Student: The target is bacterial thioredoxin, with this sequence: MAESANVITLTDDNFEDEVIGADQPVLVDFWATWCGPCRQIAPIVEELADEYEGQAKIGKVDVDENPQTAQEYGVRSIPTLLFFKDGEAKEQVVGAAGKQPLKENLEALLGQPA
The starting nanobody, numbered sequentially along its chain, is: DVQLVESGGGLVQAGGSLRLSCAASGFTSSVAAEYWGRQAPGKGREWVSGILRSGGSTLYASSVKGRFTISRDNAKNTLYLQMNNLKPEDTALYYCARRTYYEDGVPSEFEYHWGQGTQVTVSS

Backbone model:
């Protein structure tokens, strides 16, 4: 069981407030318990949440428990990571990515003017 | 061929009850979850309830929580939705859906399969 205080549990009920309404970039990890590759990247997501505390929000959506959010963003395979800024998904990474590509996407959003 | 067939819809007075059934056949892929959705006239499809195959956890939209109960009969491969205290706003075409997945992929893929739906009409 992966556990980090800085990873936000996102749901169909809180996604709007936590992601769309955020004034920081948000990385959203779409996953499910049956997804082996999702477990492979979980430690990376936790590391990023700790490293970017105060700069970016990192959250996870269980696609089985939250079908509305998964459907809204057209998620059909997992892991899928969406990078949000100013209420919009700006980038997408599909599959078990390494840490560096995810950091690069976050850094690009942090470098954008407000 | 995979098939989901809903039944049990009909016309009912407000405050009444209906039980929907969804018979599944032809599925060979792993099942992650089973759901009920509905579509009212002029609106998009709304998720109503779900039951996760792992652990058996159940989910309900806030609009139906406390009134609807999802259940499953594994021996009959049938999903149920017990709808109590029905309201006119529950009027809709009700669909069952099944989310299946493939464990061997990177990324891991999943699919929705939908039935054709059964009409529920609640008169005031």
């Amino acid at each position: 069981m992966a556990e980090s205080a800085n990873v936000i549990t996102l749901t169909d009920d809180n996604f709007e407030d936590e992601v769309i309404g955020a004034d920081q970039p948000v990385l959203v990890d779409f996953w499910a318990t049956w997804c082996g590759p999702c477990r492979q990247i979980a430690p990376i997501v936790e590391e990023l949440a700790d490293e970017y505390e105060g700069q970016a929000k990192i959250g996870k959506v269980d696609v089985d428990e939250n079908p509305q959010t998964a459907q809204e963003y057209g998620v059909r395979s997992i892991p899928t990571l969406l990078f949000f800024k100013d209420g919009e998904a700006k980038e997408q990474v599909v599959g078990a990515a390494g840490k560096q590509p995810l950091k690069e996407n976050l850094e690009a959003l942090l470098g954008q003017p407000a | 061929d995979v098939q989901l067939v809903e039944s049990g819809g009909g016309l009912v007075q407000a405050g009444g009850s209906l039980r929907l059934s969804c018979a599944a056949s032809g599925f060979t892929s792993s099942v992650a979850a089973e759901y009920w959705g509905r579509q009212a006239p002029g609106k998009g499809r709304e998720w109503v309830s779900g039951i996760l195959r792992s652990g058996g956890s159940t989910l309900y939209a806030s609009s139906v929580k406390g009134r609807f109960t999802i259940s499953r009969d594994n021996a009959k491969n049938t999903l149920y939705l017990q709808m109590n205290n029905l309201k006119p706003e529950d009027t809709a075409l009700y669909y069952c859906a099944r989310r299946t997945y493939y464990e061997d992929g990177v990324p891991s893929e999943f699919e929705y399969h939908w039935g054709q739906g059964t009409q529920v009409t609640v008169s005031s």

Tutor: All structures and binding effects here are predictions, not measurements, and may be mistaken.

Student: What does S54D/Y112D do to the binder?

Tutor: It gives a large predicted loss. Ser54 in CDR2 only grazes target Thr33, as Tyr112 in CDR3 does target Pro67. With aspartates at both, the nanobody has no reliable placement. Added negative charge or the missing ring may matter, but such light contacts don't explain the loss.

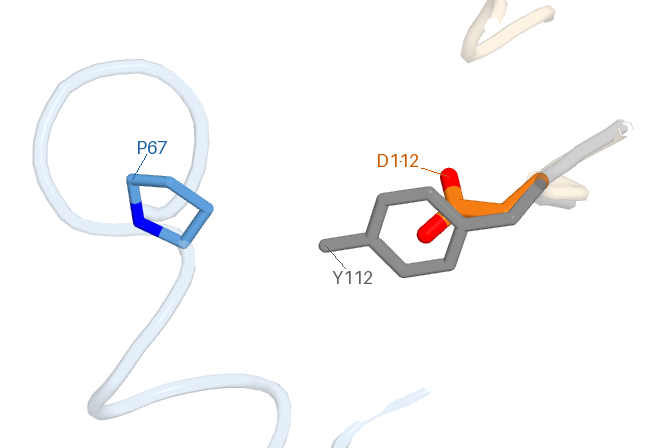
Y112D laid onto the earlier pose near target Pro67, with the old side chain gray, the new one orange and target residues blue. Here and below, any dashes link polar atoms that lie close in one sampled model; the discussion ignores those that don't recur across predictions.

Student: And R99A/F110Y, both in CDR3?

Tutor: Also a large predicted loss, with no dependable binding geometry. In the start, Arg99 forms a salt bridge with target Asp64 and a hydrogen bond to the Val63 backbone. Phe110 nestles among target Trp34, Val63 and the loop from Val75 to Ile78. Alanine cannot make arginine's bonds, and tyrosine brings a hydroxyl to a largely nonpolar patch, so either could be responsible.

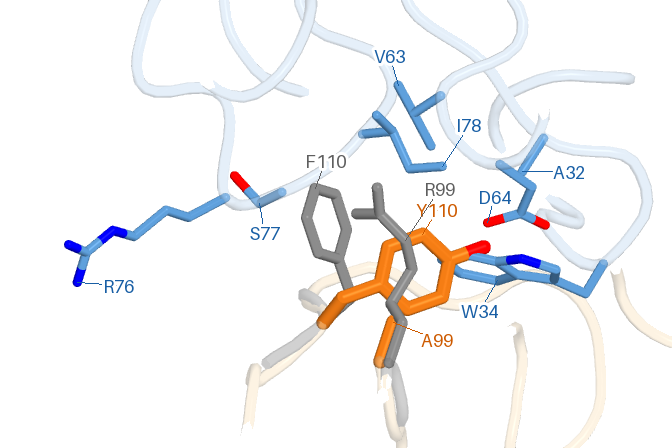
R99A/F110Y laid onto the earlier pose, with target Trp34, Val63, Asp64 and Ile78.

Student: How does A32K/F110T compare with the start?

Tutor: The predicted loss is large, and the complex becomes uncertain. Binder Ala32, in CDR1, originally rests against target Trp34. Lysine puts a long, charged chain there, while threonine gives up the broad ring of Phe110. Both plausibly disturb the packing around that tryptophan.

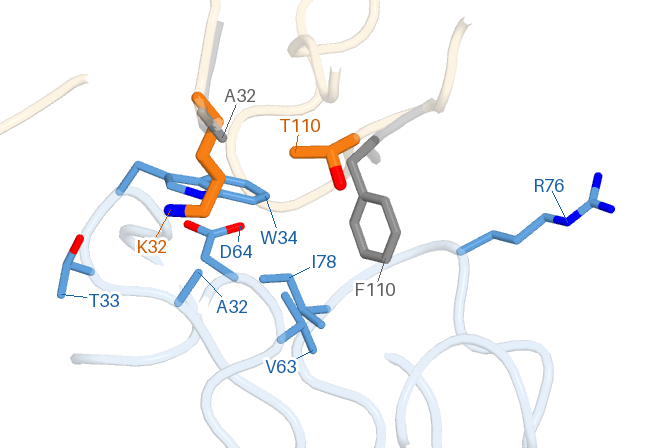
A32K/F110T laid onto the earlier pose, beside target Trp34, Val63 and Ile78.

Student: What about V106T/F110L?

Tutor: A large predicted loss again, without a trustworthy pose. Val106 in CDR3 contacts target Pro37, and threonine is similar in shape but more polar. Leucine keeps position 110 hydrophobic, though smaller and no longer flat. The pattern suggests that Phe110 matters, although each replacement comes with another substitution.

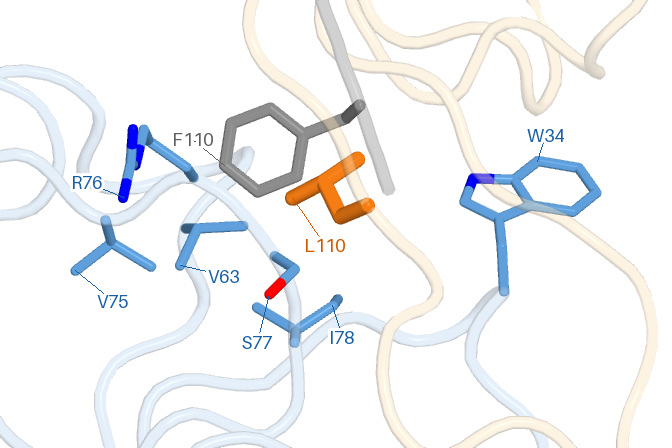
F110L among target Trp34, Val63 and Val75 through Ile78.

Student: What happens with P107I/S108A?

Tutor: That brings a predicted gain and becomes the current lead. In CDR3, Ile107 retains proline's contacts with target Ser77 and Val94 and also reaches Gly95. Ala108, like serine, touches target Trp34 and pairs its backbone with that of Ile78. Nearby, binder Val106 and Glu103 gain hydrogen bonds to the backbones of target Ala96 and Gly36, respectively, though Val106 and Phe110 lose some packing. Removing proline may let the loop settle better, but neither substitution is isolated.

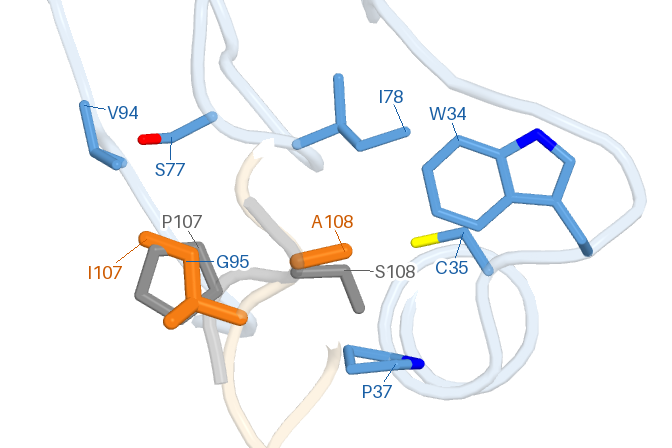
P107I/S108A with target Trp34, Ser77, Ile78, Val94 and Gly95.

Student: Building on that lead, what does V106G/I107T do?

Tutor: Predicted binding is essentially unchanged, so the lead stays. Gly106 keeps the backbone bond to target Ala96, which needs no side chain. Thr107 only skims target Val94 and Gly95, where isoleucine sits snugly. Meanwhile binder Glu109 gains a hydrogen bond to target Ser77, and Ala108 meets target Cys35, perhaps compensating.

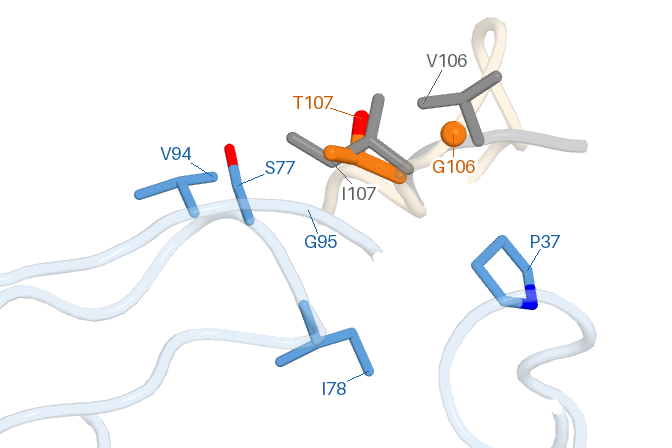
V106G/I107T near target Pro37, Ser77, Val94 and Gly95.

Student: How does E34M/Y112L fare?

Tutor: It suffers a large predicted loss and cannot be placed reliably. In the lead, binder Glu34 in CDR1 has no persistent target contact, and Tyr112 just brushes target Pro67, so contacts offer little explanation. Since both designs replacing Tyr112 fare badly, its ring might support the shape of CDR3.

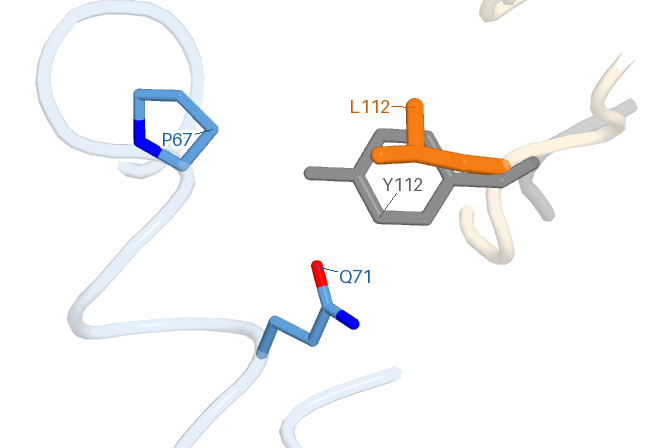
Y112L laid onto the earlier pose, near target Pro67 and Gln71.

Student: And Y35W alone?

Tutor: This single substitution causes a large predicted loss. Binder Tyr35, in CDR1, hydrogen-bonds to the backbone of target Asp64 and leans against Pro67, in a helix. With tryptophan, no convincing complex emerges. It is bulkier and lacks the hydroxyl, so being aromatic is apparently not enough.

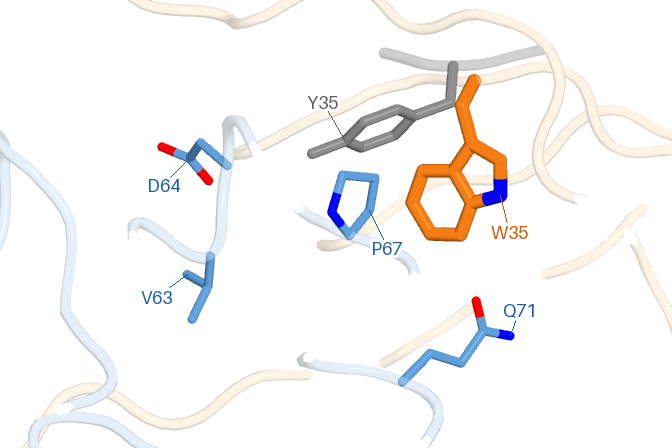
Y35W beside target Val63, Asp64, Pro67 and Gln71.

Student: What comes of R99L?

Tutor: A predicted gain, making this the current lead. Leucine gives up the salt bridge to target Asp64 and the hydrogen bond to Val63, and simply lies against Asp64. Binder Leu52, Ala108 and Phe110 pick up contacts with target Glu65, Cys35 and Trp34, respectively. Burying a charge means stripping away water, and in this sequence arginine's bonds may not repay that cost.

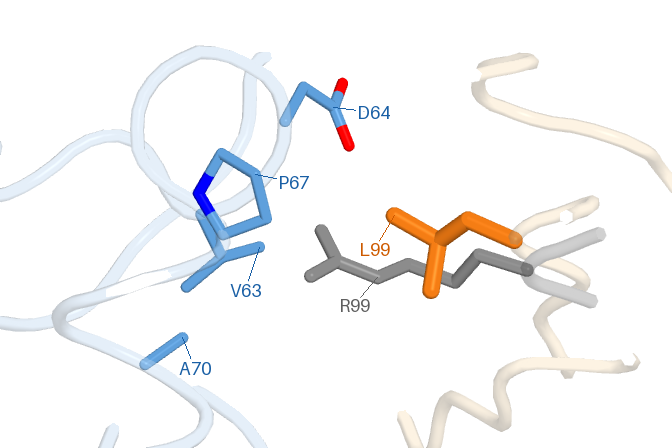
R99L with target Val63, Asp64, Pro67 and Ala70.

Student: What about S29F/L99R?

Tutor: The result is a predicted loss. Binder position 29, in CDR1, makes no lasting target contact as either residue. Arg99 recovers its bonds to target Val63 and Asp64, but the new Leu52 and Ala108 contacts disappear. That fits a reversal of the previous gain, though Phe29 could contribute.

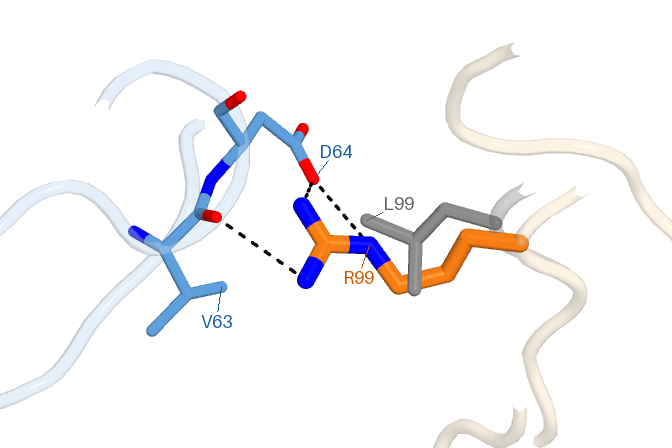
L99R next to target Val63 and Asp64.

Student: How does E103Y do?

Tutor: It shows a predicted loss. In the lead, Glu103 in CDR3 touches target Cys35 and Pro37 and hydrogen-bonds to the Gly36 backbone. Tyrosine keeps only the Pro37 contact. A carboxylate probably suits this spot because backbone amides at the start of a helix are free to donate hydrogen bonds.

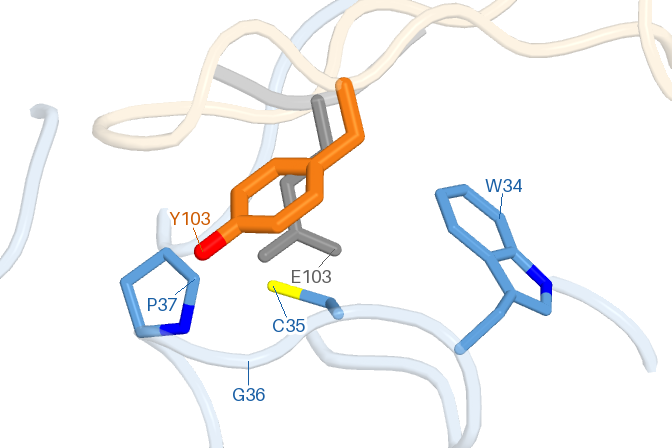
E103Y beside target Trp34, Cys35, Gly36 and Pro37.

Student: And Y35L/Y101F?

Tutor: There the predicted loss is large, with no settled pose. Leucine cannot reproduce the side-chain hydrogen bond from binder Tyr35 to target Asp64. Tyr101, in CDR3, lies against target Trp34, and phenylalanine keeps its ring but drops the hydroxyl. Y35W makes position 35 a reasonable suspect, without clearing position 101.

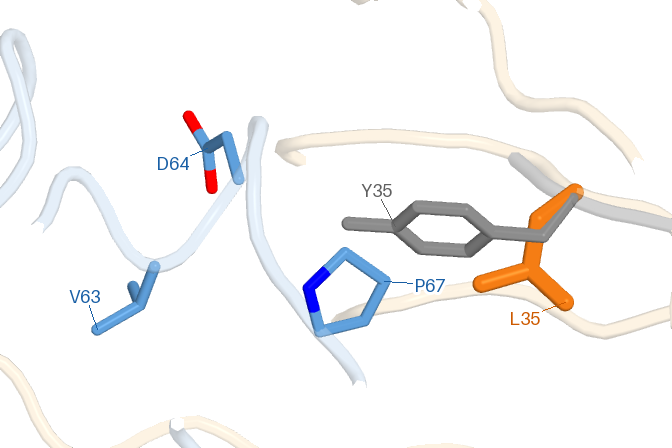
Y35L laid onto the earlier pose, with target Val63, Asp64 and Pro67.

Student: What is the effect of Y101S/I107E?

Tutor: A large predicted loss, leaving the binding mode unresolved. Serine removes the ring that meets target Trp34. Glutamate puts a charge where Ile107 fits against target Ser77, Val94 and Gly95, none of which offers an opposite charge. Both probably sacrifice nonpolar packing.

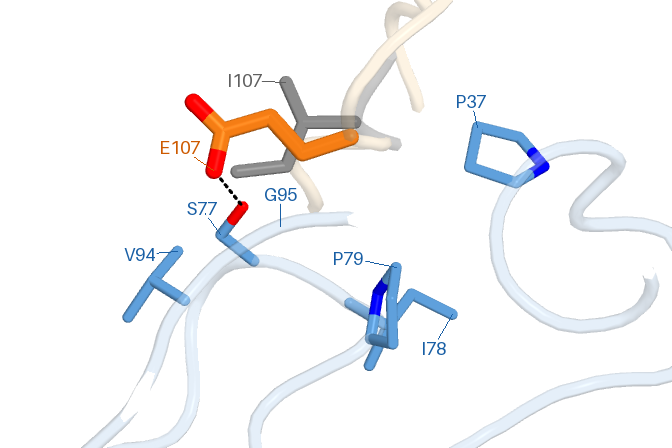
I107E among target Ser77, Ile78, Val94 and Gly95.

Student: Where does A32Y/Y101L land?

Tutor: Far below the current lead, a large predicted loss. Binder Ala32 and Tyr101 both touch target Trp34 in the lead, while this design finds no clear placement. Tyrosine may crowd the space alanine occupies, and leucine may cover the tryptophan less well than a ring does.

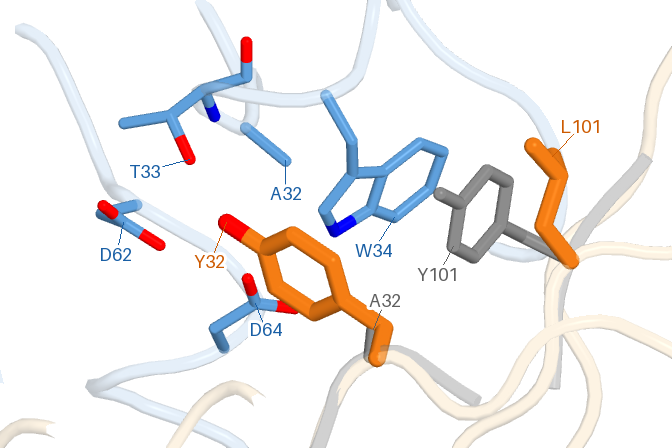
A32Y/Y101L laid onto the earlier pose, near target Thr33, Trp34 and Asp64.

Student: What about Y101M/G105Y?

Tutor: This too is a large predicted loss with an uncertain complex. Flexible methionine replaces the ring against target Trp34. Gly105, in CDR3, lightly touches target Pro37 and Gln40, and tyrosine there could clash or restrict the loop's turn. The effects cannot be separated.

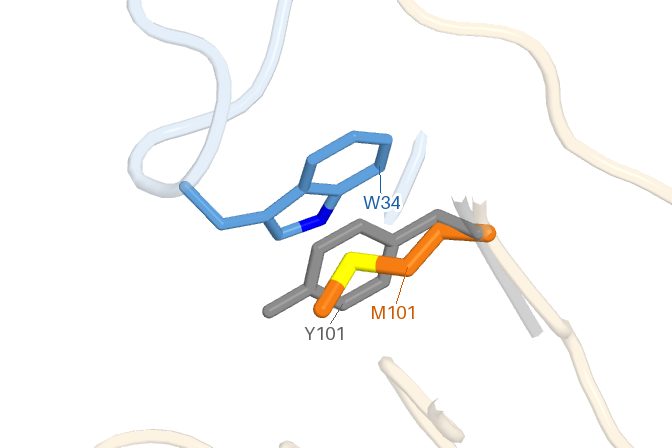
Y101M beside target Trp34.

Student: How does E34M/L99R turn out?

Tutor: It yields a predicted gain and becomes the current lead. Where leucine only touches target Asp64, Arg99 forms the salt bridge and now also reaches target Trp34. Framework Trp47 gains a hydrogen bond to the target's Pro67 backbone, while binder Ala32, Leu52 and Phe110 shed some packing. Met34, like the glutamate it replaces, has no stable target contact.

Yet Met34 is all that separates this design from the lower-ranked P107I/S108A lead, so it seems to help indirectly, perhaps by changing the surroundings of Arg99. That also points to Y112L as the likelier problem in E34M/Y112L.

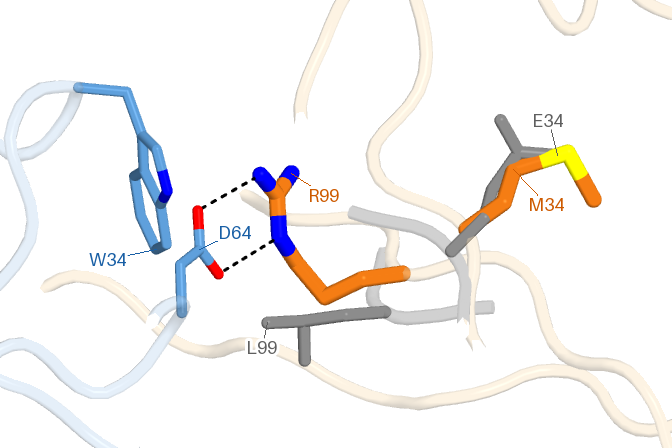
E34M/L99R with target Trp34 and Asp64.

Student: What does L59H/Y101P do?

Tutor: It produces a large predicted loss. His59, in CDR2, keeps leucine's contacts with target Glu65 and Pro67 and adds a hydrogen bond to the Glu65 backbone. Pro101 still touches target Trp34, while Ile107 loses target Gly95. These modest shifts don't account for the result, though proline might strain CDR3.

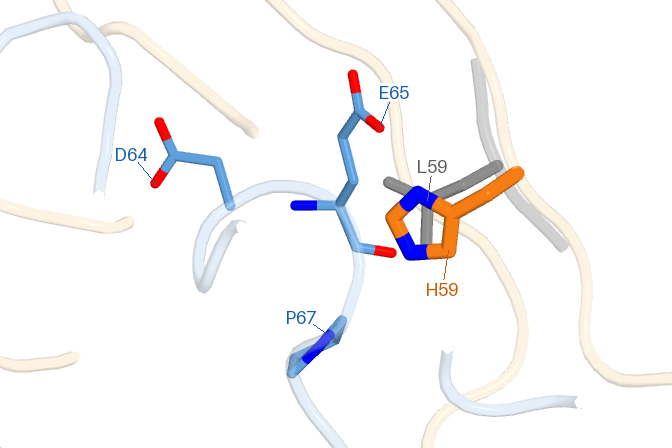
L59H near target Asp64, Glu65 and Pro67.

Student: And E109P/F110Y?

Tutor: The predicted loss is large, and no credible pose remains. Glu109 only grazes target Arg76 and Ser77, but it lies between Ala108 and Phe110, whose backbones bond to target Ile78 and Arg76. Proline could distort that pairing, and tyrosine again adds a hydroxyl to the patch Phe110 occupies.

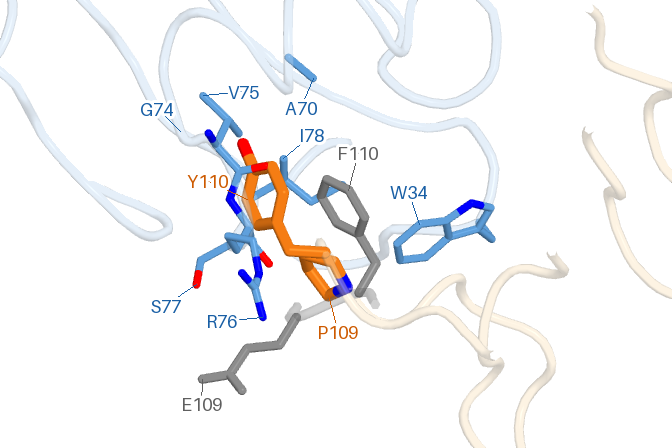
E109P/F110Y laid onto the earlier pose, with target Trp34 and Val75 through Ile78.

Student: Which design ranks highest overall?

Tutor: The one carrying E34M/P107I/S108A, a large predicted gain over the start with a confidently modelled interface. Its sequence is: DVQLVESGGGLVQAGGSLRLSCAASGFTSSVAAMYWGRQAPGKGREWVSGILRSGGSTLYASSVKGRFTISRDNAKNTLYLQMNNLKPEDTALYYCARRTYYEDGVIAEFEYHWGQGTQVTVSS

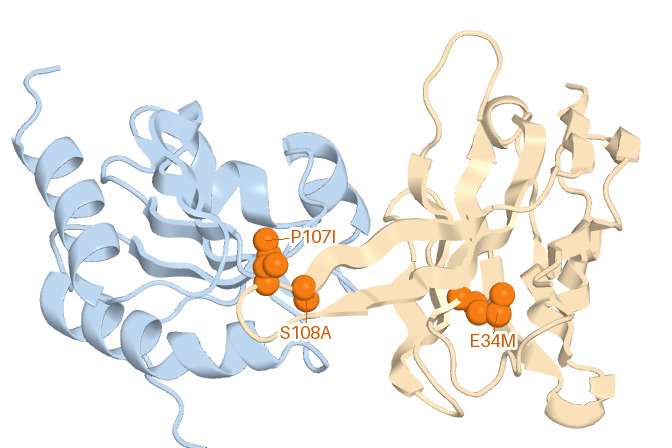
The whole final complex, with the target pale blue, the binder pale orange and side chains that differ from the start as orange spheres.

Student: So what does this target want from a binder?

Tutor: The predictions favor a CDR3 that covers target Trp34 and bonds to exposed target backbone. Binder Tyr101, Ala108 and Phe110 gather around the tryptophan, while the backbones of positions 106, 108 and 110 pair with target Ala96, Ile78 and Arg76. Hydrophobic Ile107 and small Ala108 are favored together, and Glu103 suits the helix start at target Gly36.

Along the target's stretch from Asp64 to Gln71, the predictions favor keeping binder Tyr35, with Trp47, Leu52 and Leu59 supplying further contacts. Position 99 depends on context: leucine is preferred alongside binder Glu34, but arginine with Met34 ranks highest.

They argue against tryptophan at binder position 35 and tyrosine at 103. Replacing Tyr101, Phe110 or Tyr112 also looks best avoided, although that evidence comes entirely from paired substitutions.